The target is ribonuclease VapC from Actinomycetes, or possibly one domain of it: MNFLFDTNVIAELTTRTKPDERVLAWFHSTPRPSRYVSVITIGEIEAGVAATPDSLRQARYAQALADVRHEYRSRIAVIGEPEAITYVAMHRRLKAAGTNIDPADALIAATALANDWTVATRNAKHFERTGASVVNPWDHAA

The starting binder is a nanobody, numbered sequentially along its chain: DVQLQASGGGSVQAGGSLRLSCVASQNNFEYYPFGWYRQVPGSQRERVALIVFDATLYAGSVEGRFTISRDNAKNSIYLQMNNLKPEDSAVYYCRATRGKKYWGQGTQVTVSS

All structures and binding outcomes here come from computation, not from experiment.

How does the starting nanobody, the initial baseline, respond to p.Tyr31Lys/p.Leu57Phe?

Result: The design is a far poorer predicted binder. In the baseline, Tyr31 in CDR1 only grazes target Arg93, while Leu57 in CDR2 packs against target Pro82 and Ala114. The mutant has no reliable modelled pose, and neither mutation can be blamed individually.

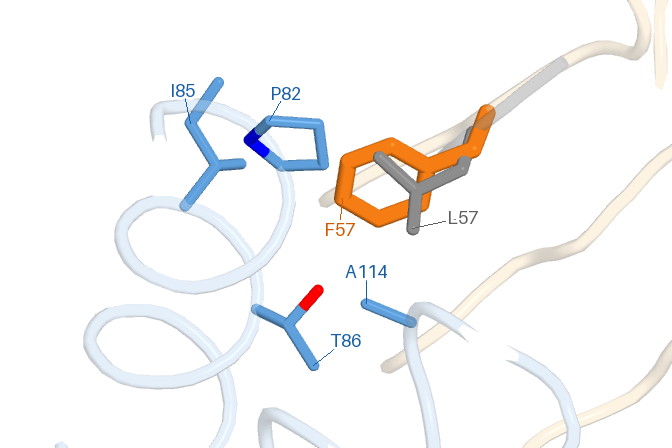
Position 57 in p.Leu57Phe, with the old side chain gray, the new one orange, and target Pro82, Ile85, Thr86 and Ala114 blue. These views use one predicted model apiece and draw its polar contacts as dashes; the discussion ignores those that don't recur across predictions.

What does p.Tyr31Arg do in CDR1?

Result: It is predicted to strengthen binding and becomes the baseline. Arg31 trades tyrosine's glancing touch on target Arg93 for no persistent contact, while binder Arg98 gains packing against target Arg129. Any benefit seems indirect, since position 31's own contacts do not explain it.

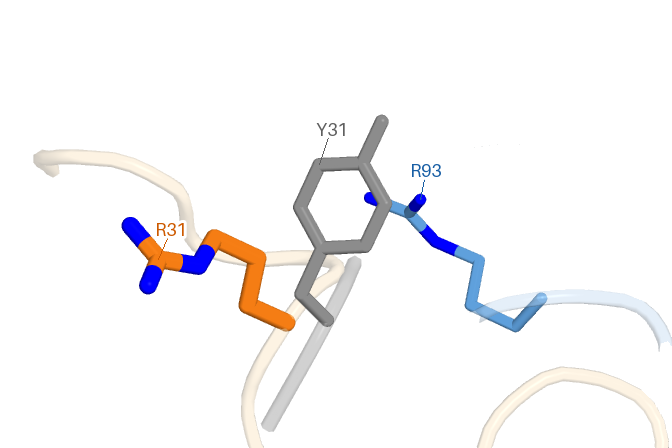
The p.Tyr31Arg mutation beside target Arg93.

How does p.Leu57Phe/p.Thr97Asn, spanning CDR2 and CDR3, compare?

Result: Predicted binding is much weaker, and the baseline stays. Leu57 rested on target Pro82 and Ala114, and Thr97 hydrogen-bonded to the backbone of target Gly131. The mutant cannot be placed with confidence. Both designs containing Phe57 share this fate, suggesting that its ring fits poorly, although each has a second mutation.

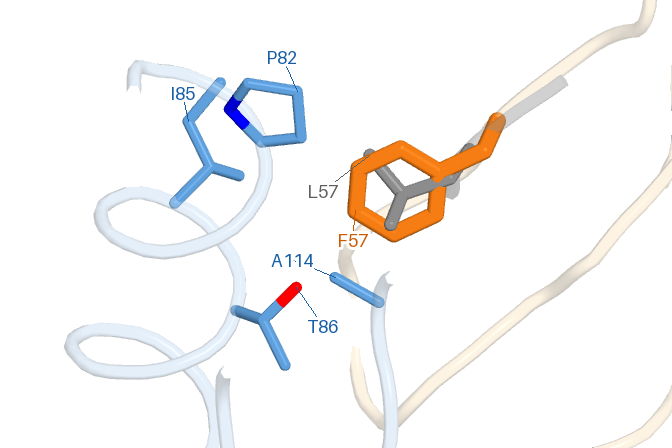
The p.Leu57Phe mutation among target Pro82, Ile85, Thr86 and Ala114.

What follows from p.Phe53Trp/p.Ala55Phe in CDR2?

Result: This is a much poorer predicted binder and is dropped. Phe53 lay against target Met90 and Arg93, and Ala55 against target Ile85. No dependable pose emerges afterwards. Enlarging both side chains may crowd this helical surface, but their effects cannot be separated.

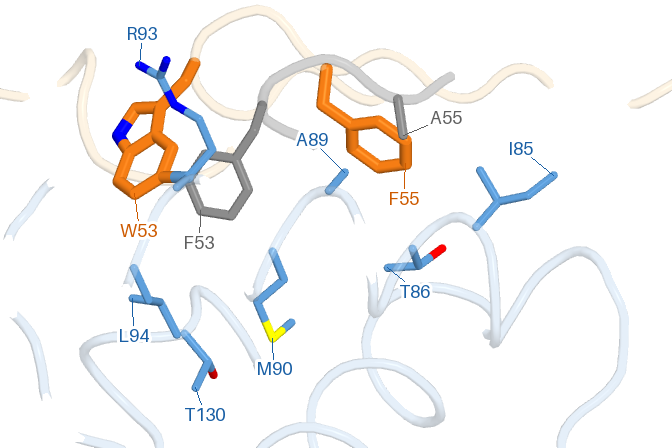
The p.Phe53Trp/p.Ala55Phe pair with target Ile85, Ala89, Met90 and Arg93.

How does CDR3 take p.Arg98Ser/p.Gly99Tyr?

Result: The pair is predicted to weaken binding, so the baseline holds. Arg98 packed on target Arg129 and Gly131, whereas Ser98 keeps Gly131 and adds a backbone hydrogen bond to it. Gly99 bonded backbone to backbone with target Ala132 and Val134, but Tyr99 makes no lasting contact. Binder Arg95 also loses its salt bridge to target Asp116. Glycine's flexibility may be what allows the close backbone pairing, though this design does not isolate it.

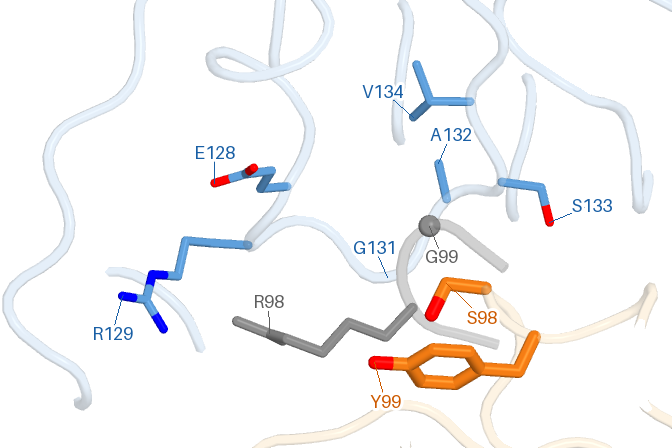
The p.Arg98Ser/p.Gly99Tyr pair near target Arg129, Gly131, Ala132 and Val134.

What about p.Arg98Ile alone in that loop?

Result: It yields a poorer predicted binder and is not kept. Ile98 merely brushes target Glu128, giving up arginine's packing on Arg129 and Gly131. A new salt bridge from binder Asp54 to target Arg92 evidently does not compensate. Arginine's long, flexible chain probably reaches a surface that shorter residues miss.

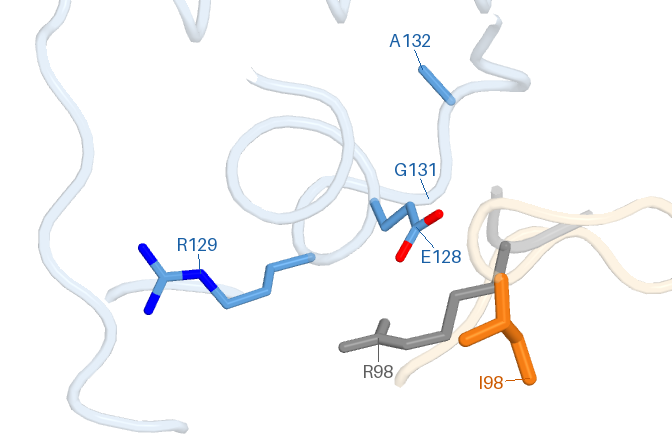
The p.Arg98Ile mutation near target Glu128, Arg129 and Gly131.

What comes of adding a hydroxyl in CDR2 with p.Phe53Tyr?

Result: Predicted binding falls sharply, leaving the baseline in place. Like phenylalanine, Tyr53 packs on target Met90 and Arg93, and it adds Ala89 and a hydrogen bond to the Thr130 backbone. Binder Glu30 and Lys101 gain salt bridges, but binder Arg47 loses its packing on target Asp116, and Arg98 leaves target Arg129 and Gly131. The new bond may come with an unfavorable shift of the interface, though the contacts hardly explain so large a drop.

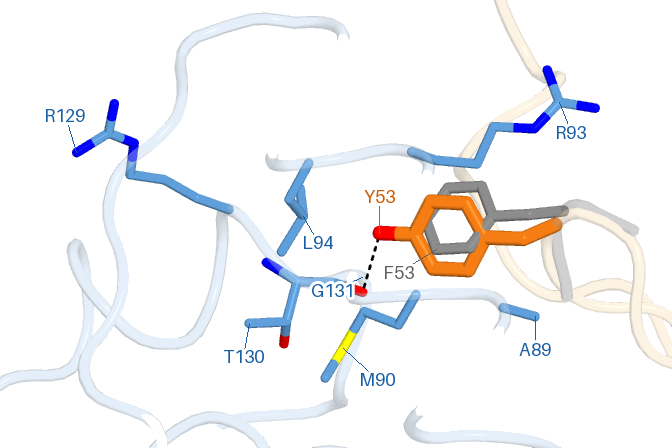
The p.Phe53Tyr mutation with target Ala89, Met90, Arg93 and Thr130.

Where does p.Pro33Thr in CDR1 lead?

Result: The design is a better predicted binder and takes over as the baseline. Thr33 retains proline's packing on target Leu113 and Gly131 and adds a hydrogen bond to the Gly131 backbone. Binder Phe53 gains target Leu94 and Thr130, while Arg98 loses Gly131. Threonine probably suits the site by staying compact while offering hydrogen-bond donors that proline lacks.

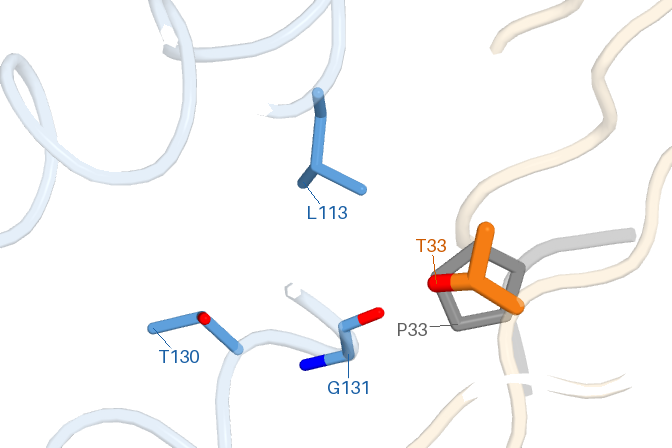
The p.Pro33Thr mutation beside target Leu113, Thr130 and Gly131.

How does p.Leu50Val/p.Ala55Ser in CDR2 fare?

Result: Binding is predicted to weaken, and both mutations are discarded. Leu50 packed on target Leu113, but the shorter Val50 has no consistent contact, and binder Val52 meets Leu113 instead. Ser55, like alanine, only skims target Ile85 and Ala89. Lost hydrophobic reach at position 50 is a plausible cause, although serine may contribute.

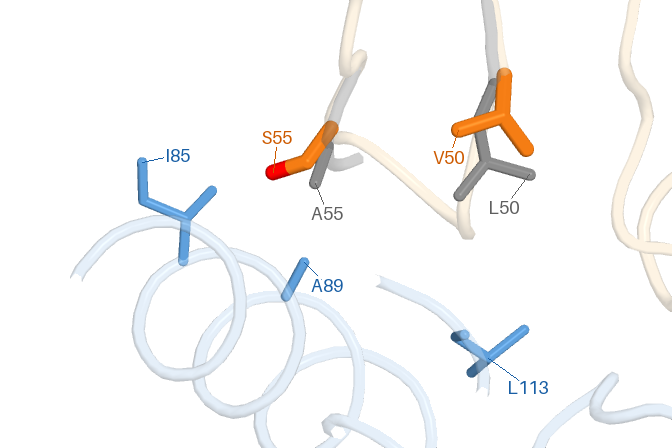
The p.Leu50Val/p.Ala55Ser pair with target Ile85, Ala89 and Leu113.

What does p.Phe53Tyr do with Thr33 in place?

Result: Predicted binding is essentially unchanged, and the baseline keeps Phe53. That ring contacts target Ala89, Met90, Arg93, Leu94 and Thr130, whereas Tyr53 lies against Arg92 and Arg93, without the earlier bond to Thr130. Aromatic rings can pack well along arginine side chains, which may offset the lost hydrophobic contacts. The mutation's effect apparently depends on its neighbors.

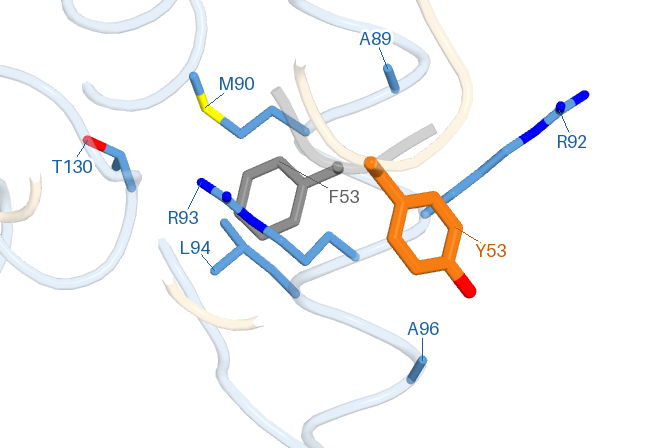
The p.Phe53Tyr mutation with target Met90, Arg92, Arg93 and Leu94.

What is the effect of p.Thr33Trp in CDR1?

Result: A poorer predicted binder emerges, so Thr33 stays. Trp33 keeps target Leu113 and Gly131 and reaches Met90 and Arg93, but its hydrogen bond goes to the backbone of Thr130 instead of Gly131. Binder Phe53 loses target Met90, Leu94 and Thr130, suggesting that the bulky indole competes with it for space.

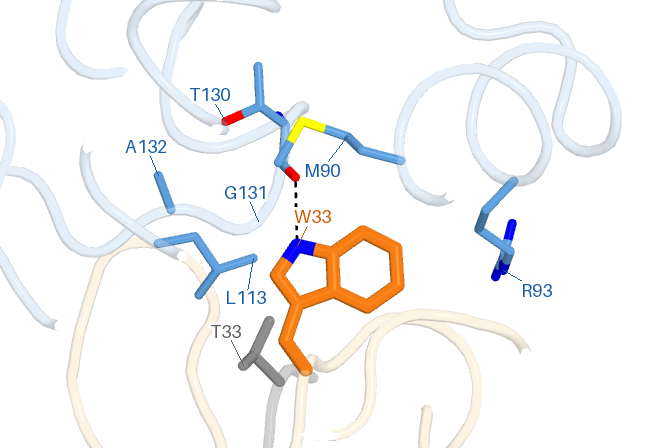
The p.Thr33Trp mutation among target Met90, Arg93, Leu113, Thr130 and Gly131.

What happens with p.Leu57Arg/p.Thr97Ile, in CDR2 and CDR3?

Result: The pair is predicted to weaken binding greatly and is set aside. Leu57 covered target Pro82 and Ala114, and Thr97 packed on target Ser133. The mutant's placement is too uncertain to assign contacts. A charge may suit leucine's nonpolar patch badly, or threonine's hydroxyl may be missed.

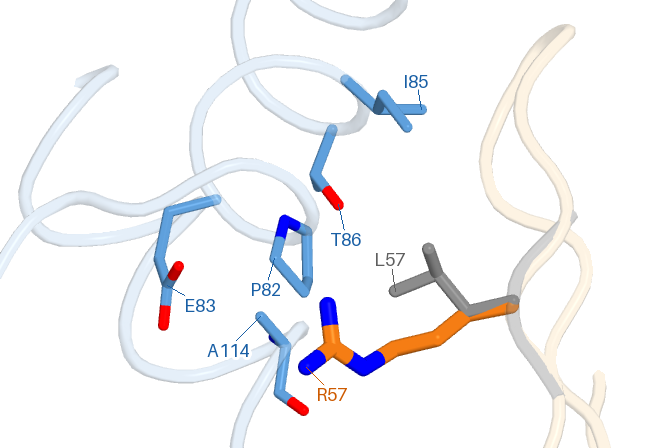
The p.Leu57Arg mutation, laid onto the earlier design's pose, near target Pro82, Glu83 and Ala114.

How does CDR1 respond to p.Thr33Tyr?

Result: This design is a far poorer predicted binder, and the baseline stands. Tyr33 adds target Met90 and Thr130 to threonine's packing on Leu113 and Gly131, and moves the hydrogen bond from the Gly131 backbone to that of Thr130. Binder Phe53 loses target Ala89 and Leu94, and Arg47 no longer packs on target Asp116. As with tryptophan, a large ring seems to gain contacts at its neighbors' expense.

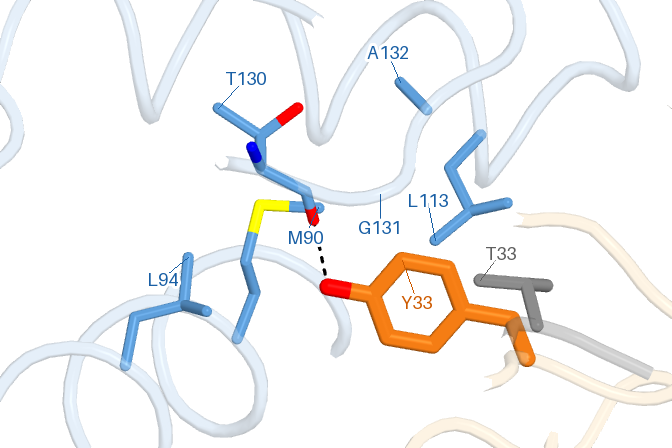
The p.Thr33Tyr mutation among target Met90, Leu113, Thr130 and Gly131.

What does p.Arg95Thr do at the base of CDR3?

Result: It is predicted to weaken binding severely and is not carried forward. Arg95 formed a salt bridge with target Asp116, which the short, neutral Thr95 scarcely reaches. Framework Arg47 gains hydrogen bonds to target Asn115, but binder Thr33 loses its hold on target Leu113 and Gly131. The charge pair probably helps position the whole nanobody.

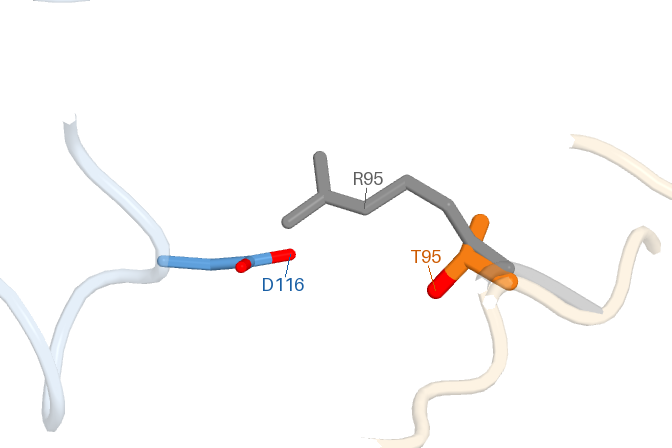
The p.Arg95Thr mutation beside target Asp116, with the old binder laid onto the new pose.

How does p.Val52Ile/p.Phe53Tyr in CDR2 compare?

Result: It is a better predicted binder and becomes the baseline. Val52 made only light contact with target Thr86, Ala89, Leu113 and Thr130, whereas Ile52 packs on Thr86, Met90 and Arg93. Tyr53 gives up phenylalanine's contacts with Met90, Leu94 and Thr130, and lies on Ala89, Arg92 and Arg93. Binder Thr33 and the Tyr32 backbone gain hydrogen bonds to target Arg93, though Thr33 stops packing on Gly131. Since Tyr53 alone was neutral on the same baseline, the gain points to Ile52, perhaps because it covers the Met90 surface that tyrosine vacates.

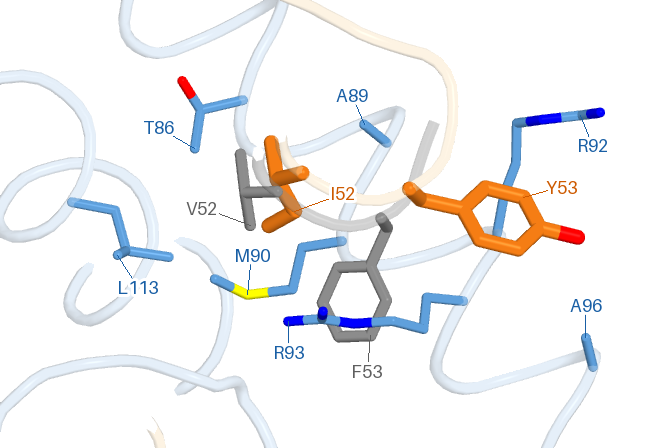
The p.Val52Ile/p.Phe53Tyr pair against target Thr86, Ala89, Met90, Arg92 and Arg93.

The best design overall carries p.Tyr31Arg/p.Pro33Thr/p.Val52Ile/p.Phe53Tyr. It has a confidently modelled interface and is a far better predicted binder than the starting nanobody: DVQLQASGGGSVQAGGSLRLSCVASQNNFERYTFGWYRQVPGSQRERVALIIYDATLYAGSVEGRFTISRDNAKNSIYLQMNNLKPEDSAVYYCRATRGKKYWGQGTQVTVSS

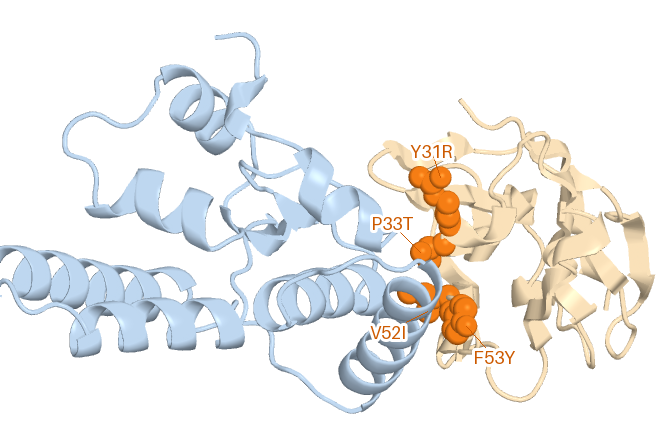
The final complex, with the target pale blue, the binder pale orange and the mutated side chains as orange spheres.

Against this target, the predictions favor a long, positive side chain at binder position 95 to pair with target Asp116, supported by framework Tyr37 and Arg47. Along the target helix from Thr86 to Arg93, they favor hydrophobic Ile52 beside aromatic Tyr53, with acidic Asp54 meeting target Arg92. Position 33 does best with compact, polar threonine, which packs on target Leu113 and hydrogen-bonds to Arg93 and the Gly131 backbone. In CDR3, Arg98 reaches target Arg129, and Gly99 pairs with the backbone of target Ala132 and Val134. Arg31 is also favored, for reasons that remain unclear.

The predictions disfavor large rings at binder position 33 and replacing Arg95 with threonine or Arg98 with isoleucine. They also support keeping Leu50, Ala55, Leu57, Thr97 and Gly99, though those were changed only in paired mutations. Extra contacts deserve caution whenever they displace the ones that neighboring residues already make.